Antibody Fv mutants against a DUF2007 domain-containing protein from Cytophagales

The target was a small DUF2007 domain-containing protein from Cytophagales; the sequence may be one domain of it.

Target sequence: MGNWVTVFKEKDRMRAELLKNELENNNIETVILDKVDHNYPVLGIVEIKVLESQKTLAEQIINDFRIDD

The binder was an antibody Fv, numbered sequentially along each chain.

Starting design: VH: QVQLVQSGAEVKKPGSSVKVSCKASGGTFSSNRFSWVRQAPGQGLEWMGWIFRTGGLTNYAQKFQGRVIITADESSNTAYMELNSLKSEDTAVYYCAKVGFLDYSGGRYKYINTFYIWGQGTMVTVSS VL: DIVLTQTPLSLPVSLGDQASISCRSSQSLVLPNGNNNLHWYLQKPGQSPKLLIYKASNRASGVPDRFSGSGSGTDFTLKISRVEAEDLGVYFCSQTAATTPSTFGAGTKLELK

Predicted complex (target, then binder):
């Protein structure tokens, strides 16, 4: 068993789903925690979480994905 | 267009070491994972390990644990593979390859998470 | 490690023939998002491998549509609808993930009869 940790915070749910999909393409289970404030949606944050044992690897994959954009 | 250019062929004696370089050019040497794959004459492909250039995270195939060292020099856009305690069965062509490529098509990005760009290969011959 | 078994190891053909190459995995290659972590390469004599198909069925840029990939889970197939001279060489299946060692099939040599 392992703890789930946040590796990235994103405002845009669609972009968070794209990052999740790319982590999963690398066989990393990924969970999105949507902290959208229904009264004030523009203030909401979407968190991308992975198992702690895969944190460093996930961060490197996210960095590759974002920089090559 | 990133290109991978490897160092030249080498002839080595058993028990010695070899260090092969792989220089990325024609693009940025950023955050991409580099892998080393070898191919003995007339044989298939054998993955040796990878490195993330940023952060230096490495992973080695169990067969090569203790004999292989993969490093990267961010300032020169160069990755290195060092193989120690060479034996005749280490005679092979050694390839570097990049993993991870964002392909843009149909208005969408697709991440290609396999070996997309390969170096030209470096022949290493181990003989007495 | 994930073992990939290719059949046949040698495939003699005439130009214009249809060719079919199988790759079987020792474990399911289904990723958390439902994609299959299975890729196909062609290595022509004296050259580096070139990517043909990624994630079981997607053709890489510049690969002719006579190449197609199919399969899911543990069983995968590469088909060539009409073999041309430029298609001769050794075909490898591979699985590549950051979380596991990458592995390759032993190769299938596509050669003229």
């Amino acid at each position: 068993m392992g703890n789930w940790v946040t590796v990235f915070k994103e405002k845009d749910r669609m972009r968070a789903e794209l990052l999740k999909n790319e982590l999963e393409n690398n066989n990393i289970e990924t969970v999105i925690l949507d902290k959208v404030d229904h009264n004030y949606p523009v203030l909401g944050i979407v968190e991308i979480k992975v198992l702690e044992s895969q944190k460093t690897l996930a961060e490197q994959i996210i960095n590759d994905f974002r920089i090559d954009d | 267009q990133v290109q991978l250019v490897q160092s030249g062929a080498e002839v080595k004696k058993p028990g010695s070491s070899v260090k092969v370089s792989c220089k990325a050019s024609g693009g940025t040497f950023s955050s991409n994972r580099f892998s080393w794959v070898r191919q003995a004459p007339g044989q298939g492909l054998e993955w040796m390990g990878w490195i993330f250039r940023t952060g230096g995270l490495t992973n080695y195939a169990q067969k090569f644990q203790g004999r292989v060292i993969i490093t990267a020099d961010e300032s020169s856009n160069t990755a290195y593979m060092e193989l120690n305690s060479l034996k005749s069965e280490d005679t092979a062509v050694y390839y570097c390859a990049k993993v991870g490529f964002l392909d843009y098509s149909g208005g969408r990005y697709k991440y290609i998470n396999t070996f997309y760009i390969w170096g030209q290969g470096t022949m290493v011959t181990v003989s007495s | 490690d994930i073992v990939l078994t290719q059949t046949p190891l040698s495939l003699p053909v005439s130009l214009g023939d249809q060719a079919s190459i199988s790759c079987r995995s020792s474990q399911s290659l289904v990723l958390p998002n439902g994609n299959n972590n299975l890729h196909w390469y062609l290595q022509k004599p004296g050259q580096s491998p070139k990517l043909l198909i990624y994630k079981a069925s997607n053709r890489a840029s510049g690969v002719p549509d006579r190449f197609s990939g199919s399969g899911s889970g543990t069983d995968f197939t590469l088909k060539i609808s009409r073999v041309e001279a430029e298609d001769l060489g050794v075909y490898f299946c591979s699985q590549t993930a950051a979380t596991t060692p990458s592995t390759f099939g032993a190769g299938t040599k596509l050669e003229l009869k």

The site joined two helical stretches and a loop. One helix offered Asn21, Glu22, Glu24, Asn25 and Asn26, running into loop residues Asn27, Ile28 and Glu29. The other offered Thr56, Leu57, Gln60, Ile61, Asp64 and Phe65. It was therefore a mixed surface: amides and acids around a few greasy side chains. Structures and outcomes alike were computed, not measured, and should be read as likely but unverified. Each mutant was compared with the running best, which at first was the starting design.

1. The first mutant carried four mutations: heavy p.Gly55Lys and p.Leu57Ile in CDR-H2, heavy p.Asn113Arg in CDR-H3, and light p.Thr99Leu in CDR-L3. Gly55 only grazed target Gln60, heavy Leu57 packed against Thr56 and Leu57 of the target, Asn113 hydrogen-bonded to the backbone of Asn25, and Thr99 rested on Ile28. The mutant scored far below the running best, which stayed unchanged. No reliable placement was predicted, so no new contacts can be described. Arginine's extra length and charge may have suited Asn113's place poorly, but four mutations came together and none can be singled out.

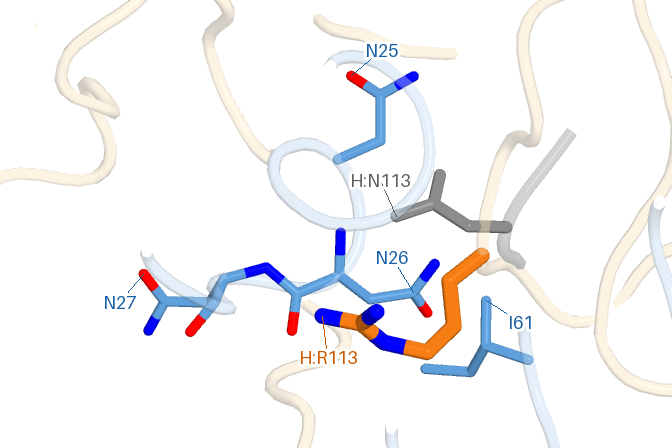
Heavy p.Asn113Arg laid onto the earlier pose, old side chain gray and new one orange, with target Asn25, Asn26, Asn27 and Ile61 in blue. These views use one predicted model apiece and draw its polar contacts as dashes; the text follows the consensus of the predictions, so the two can differ.

2. Heavy p.Leu102Thr (CDR-H3) was paired with light p.Asn33Asp (CDR-L1). Leu102 packed on target Phe65. Asn33 hydrogen-bonded to Asn21, including its backbone, and to Asn25, and also packed on Glu24. This pair scored below the running best and was dropped. The model did not settle on a dependable pose. Aspartate is close to asparagine in size but negatively charged, which was probably unwelcome beside Glu24.

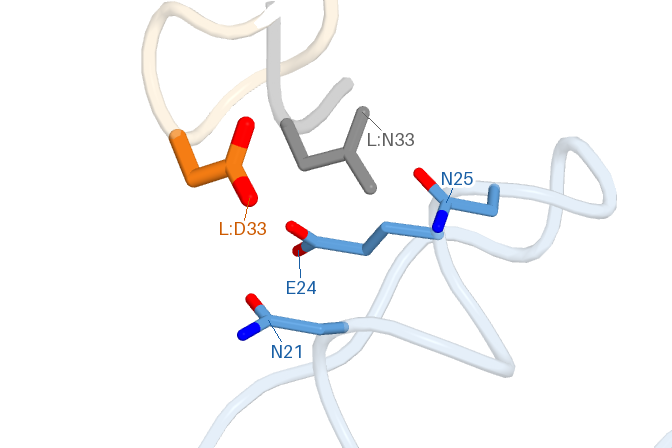
Light p.Asn33Asp with target Asn21, Glu24 and Asn25.

3. Heavy p.Phe52Thr (CDR-H2) came with light p.Pro32Phe (CDR-L1). Phe52 lay across Leu57, Gln60 and Ile61 of the target, while Pro32 packed on Glu24, Asn27 and Glu29. Again the mutant scored below the running best, which was kept. Its pose was too uncertain to read contacts from. Threonine is smaller and more polar than phenylalanine, so cover over Leu57 and Ile61 was likely lost, though the second mutation may have contributed.

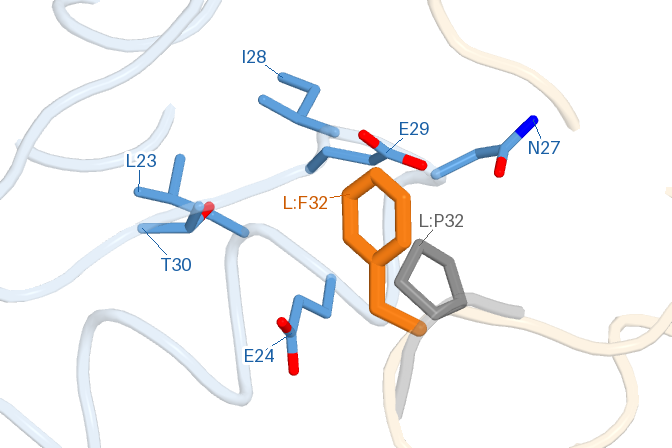
Light p.Pro32Phe laid onto the earlier pose, with target Leu23, Glu24, Asn27, Ile28, Glu29 and Thr30.

4. Heavy p.Leu102Tyr and light p.Ala98Pro (CDR-L3) were combined next. Leu102 packed on Phe65 and Ala98 on target Leu57. The mutant scored level with the running best, so it was not carried forward. Tyr102 still packed on Phe65, Pro98 touched Asn26 as well as Leu57, and light Thr99 gained a hydrogen bond to Asn27. Both replacements kept the original greasy contacts, which fits the lack of change.

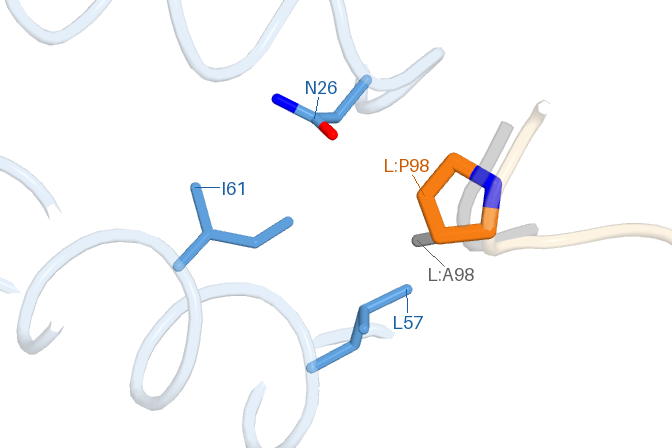
Light p.Ala98Pro with target Asn26, Leu57 and Ile61.

5. Heavy p.Phe52Ile was joined by heavy p.Tyr111Trp in CDR-H3. Phe52 covered Leu57, Gln60 and Ile61; Tyr111 packed on Glu22 and Phe65. The result scored far below the running best, which stood. No trustworthy pose emerged. Isoleucine is greasy but has no aromatic ring, and tryptophan is bulkier than tyrosine; either difference could have hurt.

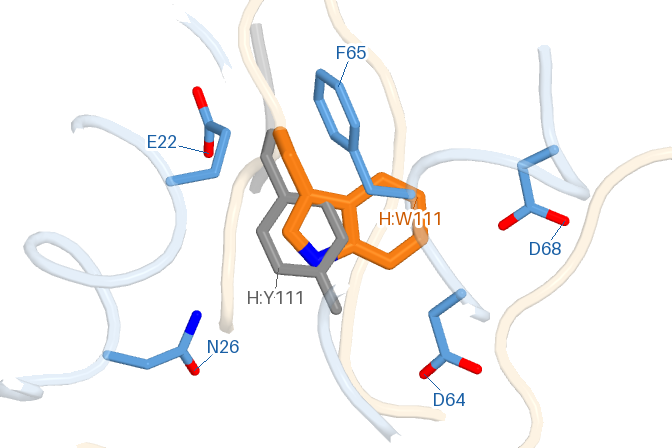
Heavy p.Tyr111Trp laid onto the earlier pose, with target Glu22, Asn26, Asp64, Phe65 and Asp68.

6. This mutant held heavy p.Asn113Gln and light p.Asn33Ile. Asn113 hydrogen-bonded to the backbone of Asn25, and Asn33 to Asn21 and Asn25, with packing on Glu24. It scored far below the running best and was set aside. Contacts could not be assigned with confidence. Isoleucine's side chain cannot hydrogen-bond, so the links to Asn21 and Asn25 were presumably forfeited.

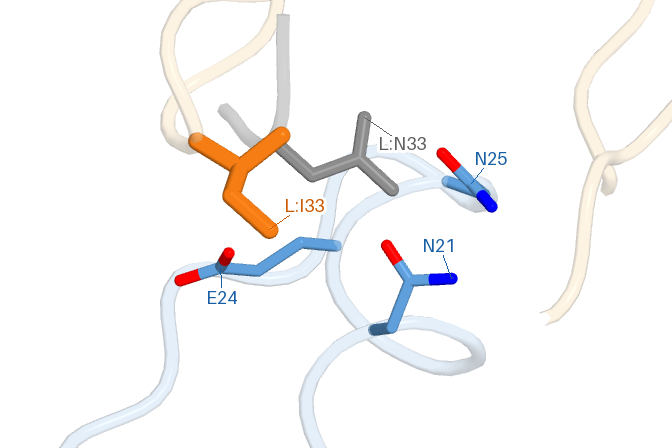
Light p.Asn33Ile with target Asn21, Glu24 and Asn25.

7. Heavy p.Phe52Gln and heavy p.Tyr111Arg were tried together, replacing the ring over Leu57, Gln60 and Ile61 and the one against Glu22 and Phe65. Far below the running best was where this mutant scored, and nothing was carried forward. The predicted pose was unreliable. Glutamine is polar and probably covered Leu57 and Ile61 poorly; arginine's charge, opposite to that of Glu22, did not make up for whatever was lost.

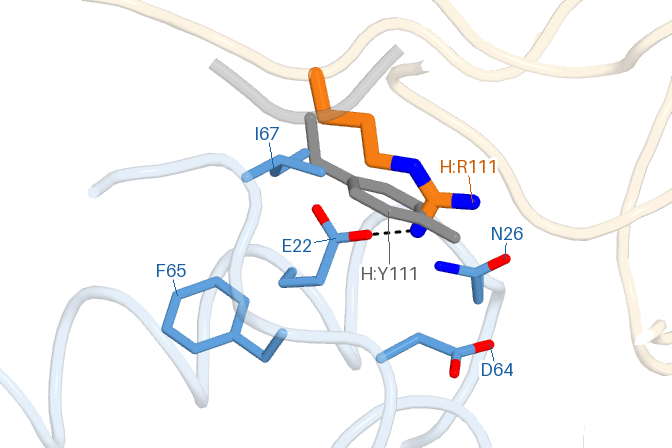
Heavy p.Tyr111Arg with target Glu22, Asn26, Asp64, Phe65 and Ile67.

8. Heavy p.Tyr111Phe and light p.Ala98Ser were both small changes. Tyr111 packed on Glu22 and Phe65, and Ala98 on Leu57. Even so, the pair scored far below the running best, which remained in place. The model offered no firm placement. Phenylalanine keeps the ring, and serine adds only a hydroxyl, so the earlier contacts do not explain so large a drop.

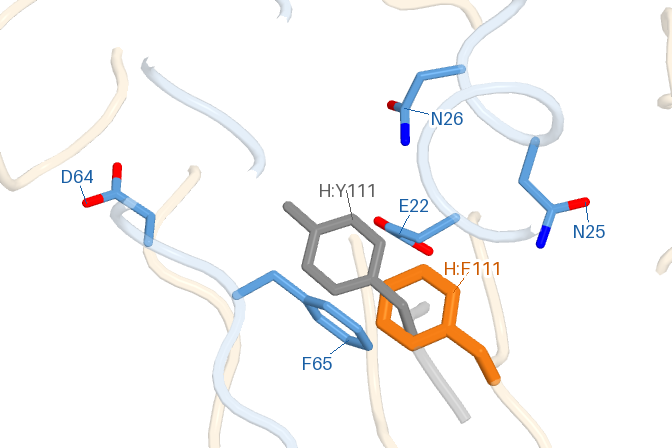
Heavy p.Tyr111Phe with target Glu22, Asn25, Asn26, Asp64 and Phe65.

9. Two CDR-H3 mutations followed: heavy p.Tyr109Pro and heavy p.Asn113Gly. Tyr109 had no lasting contact with the target, while Asn113 hydrogen-bonded to the backbone of Asn25. This mutant scored above the running best and replaced it. Neither Pro109 nor Gly113 held a steady target contact, so the contacts do not explain the gain; a change in the loop's own shape is possible.

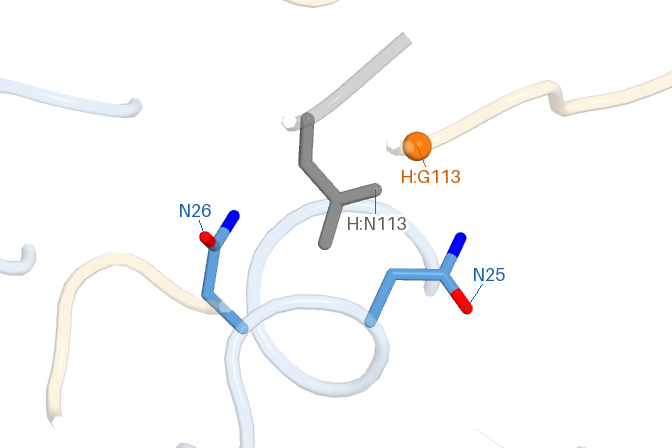
Heavy p.Asn113Gly with target Asn25 and Asn26.

10. Four mutations were made at once: heavy p.Ser31Arg (CDR-H1), heavy p.Phe101Met (CDR-H3), and light p.Leu31Ser and p.Asn35Ser (CDR-L1). Heavy Ser31 hydrogen-bonded to Asp64, Phe101 had no steady contact, light Leu31 packed on Asn25 and Asn27, and Asn35 hydrogen-bonded to Asn25. The mutant scored far below the running best and was discarded. Its pose could not be relied on. Serine is smaller than leucine or asparagine, so light-chain contact was probably reduced, but the four effects cannot be separated.

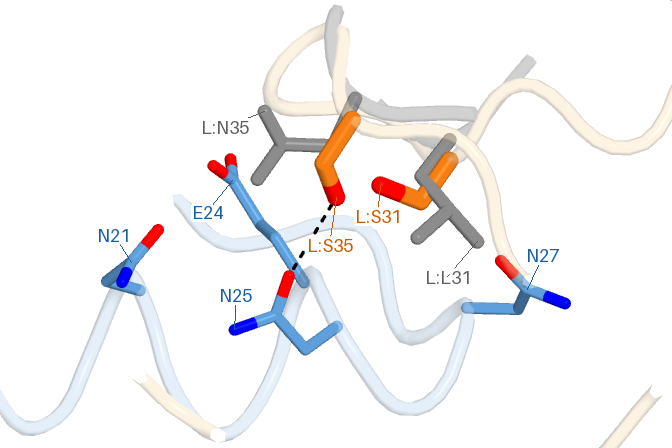
Light p.Leu31Ser and p.Asn35Ser with target Asn21, Glu24, Asn25 and Asn27.

11. Heavy p.Thr54Tyr (CDR-H2), heavy p.Phe101Lys and p.Tyr111Glu (CDR-H3), and light p.Leu31Gln (CDR-L1) were combined. Thr54 hydrogen-bonded to Asn63, Phe101 lacked a steady contact, Tyr111 now hydrogen-bonded to Glu22 while packing on it and Asn25, and Leu31 packed on Asn25 and Asn27. The score fell far below the running best, which was retained. No clear pose was found. A glutamate at heavy 111 would put like charge near Glu22, a plausible part of the loss.

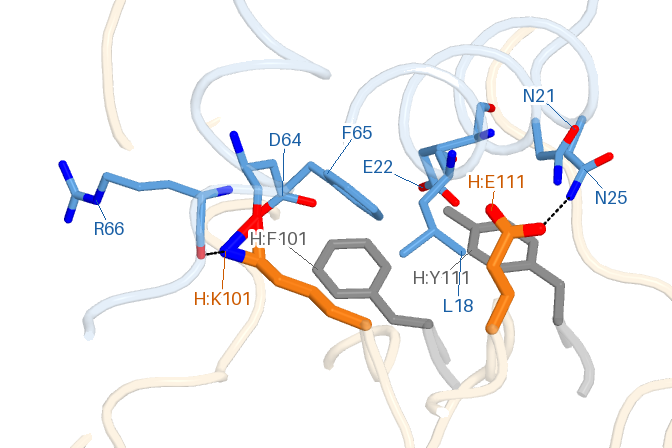
Heavy p.Tyr111Glu and p.Phe101Lys with target Leu18, Asn21, Glu22, Asn25, Asp64, Phe65 and Arg66.

12. Light p.Ala98Val and light p.Thr99Ala were neighbors in CDR-L3. Ala98 made a backbone hydrogen bond to Asn26 and packed on Asn26 and Leu57; Thr99 hydrogen-bonded to the backbone of Asn26 and packed on Ile28. Together they scored far below the running best and went no further. The pose was not dependable. Alanine lacks threonine's hydroxyl, so the side-chain hydrogen bond at position 99 could not have survived.

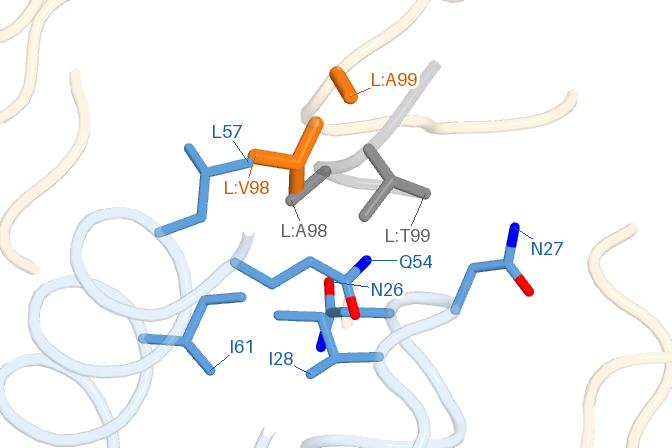
Light p.Ala98Val and p.Thr99Ala with target Asn26, Asn27, Ile28, Gln54, Leu57 and Ile61.

13. Heavy p.Tyr111Lys was paired with heavy p.Gly113Asn, which restored the starting residue. Tyr111 hydrogen-bonded to Glu22 and packed on Glu22 and Asn25; Gly113 had no steady contact. The mutant scored above the running best and took its place. Lys111 packed on Glu22 and formed a salt bridge with it, while Asn113 hydrogen-bonded to Glu22 and Asn25. Opposite charge beside Glu22 may have helped, though the two mutations were not separated.

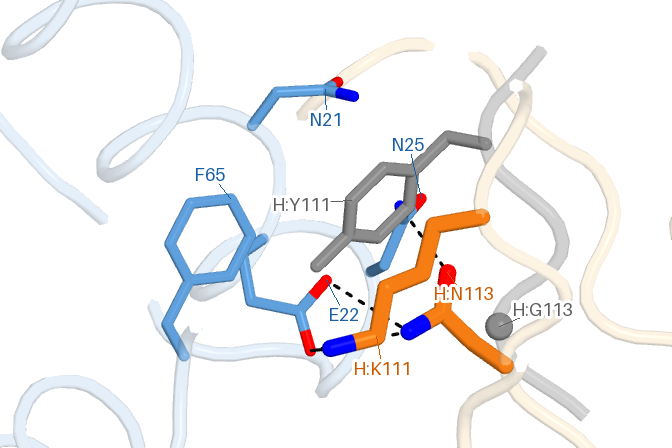
Heavy p.Tyr111Lys and p.Gly113Asn with target Asn21, Glu22, Asn25 and Phe65.

14. Heavy p.Gly55Asn and light p.Thr99Tyr came next. Gly55 made only marginal contact with Gln60, whereas Thr99 hydrogen-bonded to the backbone of Asn26 and packed on Ile28 and Leu57. This combination scored far below the running best, which did not change. The model could not place it convincingly. Tyrosine is much larger than threonine and may have been too bulky there.

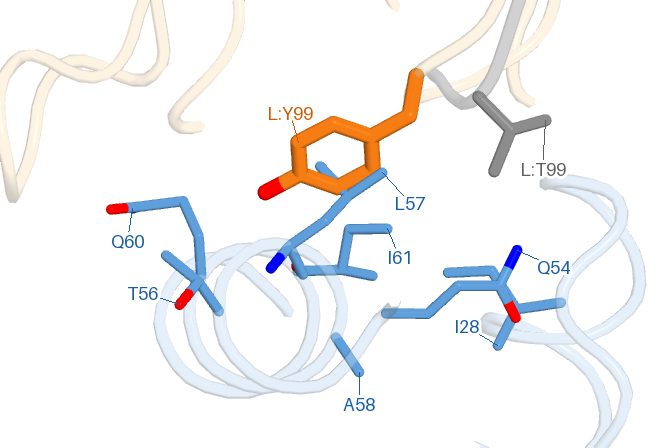
Light p.Thr99Tyr laid onto the earlier pose, with target Ile28, Gln54, Thr56, Leu57, Ala58, Gln60 and Ile61.

15. Heavy p.Phe29Ser (CDR-H1) was combined with light p.Pro32Ser. Phe29 sat at the margin near Arg66, and Pro32 packed on Glu24, Asn27 and Glu29. The mutant scored below the running best and was not kept. Ser32 hydrogen-bonded to Glu24 and packed on it, but no longer on Asn27 or Glu29. Ser29 made slight contact with Asp68, and heavy Lys111 gained a salt bridge there. Light Ala97 lost its packing on Asn26, and Ala98 its backbone hydrogen bond to that residue. Serine's smaller, more polar side chain probably gave less cover than proline.

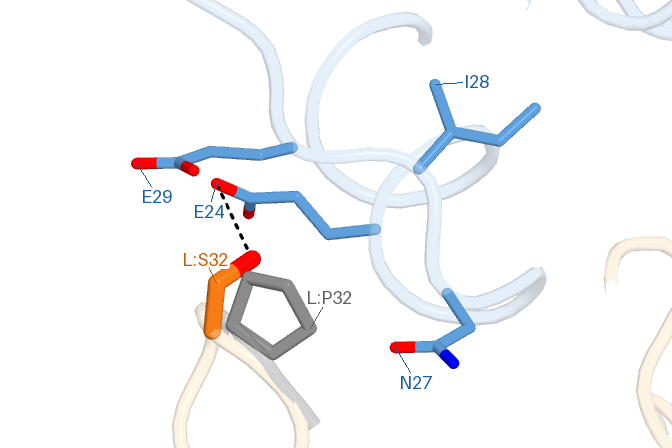
Light p.Pro32Ser with target Glu24, Asn27, Ile28 and Glu29.

16. Heavy p.Pro109Tyr, a return to the starting residue, was joined by light p.Ala98Pro. Pro109 had no steady contact; Ala98 made a backbone hydrogen bond to Asn26 and packed on Asn26 and Leu57. The pair scored above the running best and was carried forward. Tyr109 only skimmed Asp68. Pro98 kept its packing but not the backbone bond, and light Thr99 hydrogen-bonded to and packed on Asn27. Heavy Thr54's backbone bond to Gln60, heavy Asn113's bond to Asn25 and light Ala97's packing on Asn26 disappeared. With contacts both gained and lost, they do not clearly account for the improvement.

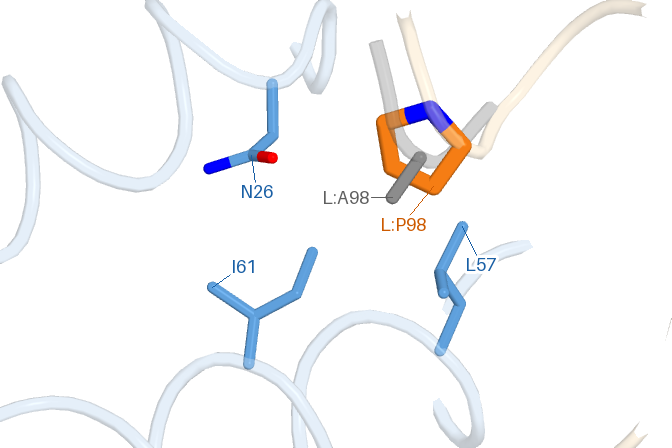
Light p.Ala98Pro with target Asn26, Leu57 and Ile61.

17. Heavy p.Phe101Tyr, p.Arg108Ser and p.Lys110Phe in CDR-H3 were combined with light p.Asn37Asp in CDR-L1. Phe101 had a faint contact with Asp64; the other three had none that lasted. This mutant scored above the running best and succeeded it. Phe110 packed on Leu18, Asn21 and Glu22, and Ser108 on Leu18, while Tyr101 and Asp37 made no steady contact. Heavy Lys111 gained a backbone hydrogen bond to Glu22, and the Asn113 side chain bonded to Asn26 and the backbone of Asn25. In exchange, heavy Ser31 and Asn32 lost hydrogen bonds to Asp64, and Lys111 its packing on Phe65. Greasy contact between Phe110 and Leu18 is a likely contributor, not a proven one.

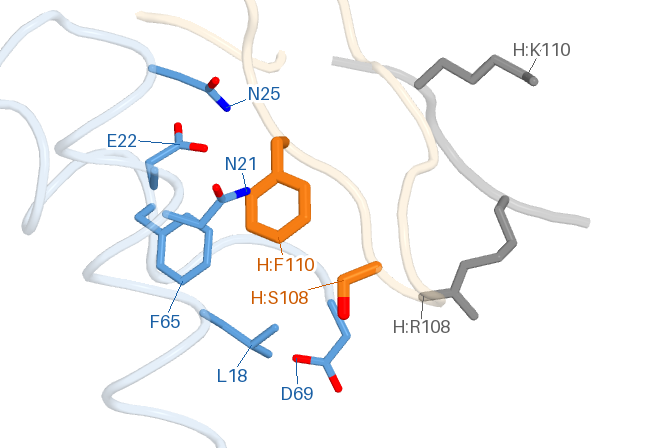
Heavy p.Lys110Phe and p.Arg108Ser, the old binder laid onto the new pose, with target Leu18, Asn21, Glu22, Asn25, Phe65 and Asp69.

18. Heavy p.Leu57Val (CDR-H2), heavy p.Phe110Pro and p.Asn113Met (CDR-H3), and light p.Leu31Tyr (CDR-L1) formed one mutant. Heavy Leu57 packed on Thr56 and Leu57, Phe110 on Leu18, Asn21 and Glu22, and light Leu31 on Asn25 and Asn27; Asn113 hydrogen-bonded to Asn26 and the backbone of Asn25. It scored far below the running best, which was left as it stood. No pose could be trusted. Methionine cannot replace asparagine's side-chain hydrogen bonds, and proline has no aromatic ring, but the shares of blame remain unknown.

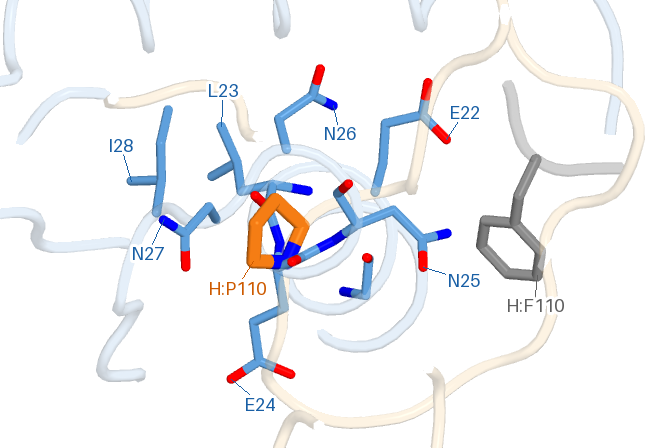
Heavy p.Phe110Pro laid onto the earlier pose, with target Asn21, Glu22, Leu23, Glu24, Asn25, Asn26, Asn27 and Ile28.

The overall best was therefore the mutant from paragraph 17, which scored far above the starting design.

Final design: VH: QVQLVQSGAEVKKPGSSVKVSCKASGGTFSSNRFSWVRQAPGQGLEWMGWIFRTGGLTNYAQKFQGRVIITADESSNTAYMELNSLKSEDTAVYYCAKVGYLDYSGGSYFKINTFYIWGQGTMVTVSS VL: DIVLTQTPLSLPVSLGDQASISCRSSQSLVLPNGNNDLHWYLQKPGQSPKLLIYKASNRASGVPDRFSGSGSGTDFTLKISRVEAEDLGVYFCSQTAPTTPSTFGAGTKLELK

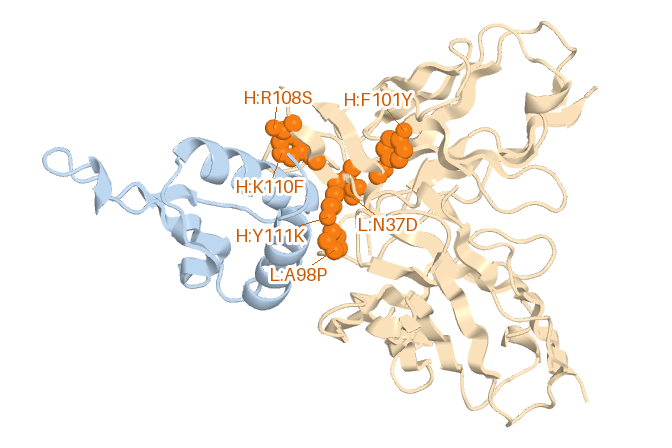
The whole final complex, target pale blue and binder pale orange, with side chains that differ from the start shown as orange spheres.

What this target wants from a binder, as far as the predictions go, is greasy cover over Leu57 and Leu18 and well-placed amides along the Asn21 to Asn27 edge. In CDR-H2, the predictions favor keeping heavy Trp50, Phe52 and Leu57 around target Leu57; threonine, isoleucine and glutamine at 52, and isoleucine and valine at 57, all appeared in losing mutants. In CDR-H3, they favor phenylalanine at 110 against Leu18 and lysine at 111 near Glu22. The lysine's benefit may not rest on charge alone: arginine there was in a losing pair, and in the final model the contact with Glu22 came from the backbone. Asparagine suits heavy 113, although glycine was tolerated once; arginine, glutamine and methionine there came only in losing mutants.

In the light chain, the predictions favor Leu31, Pro32, Asn33 and Asn35 as they were, since every mutant that altered them scored lower. Proline at 98 was level once and part of an improvement once, whereas serine and valine appeared only in losses. Threonine at 99 is best kept, with leucine, alanine and tyrosine all found in losing mutants. Things to avoid are added negative charge near Glu22 and Glu24, and polar replacements over Leu57. Because mutations were always made in groups, these preferences are tentative, and single changes would be the clearest way to test them.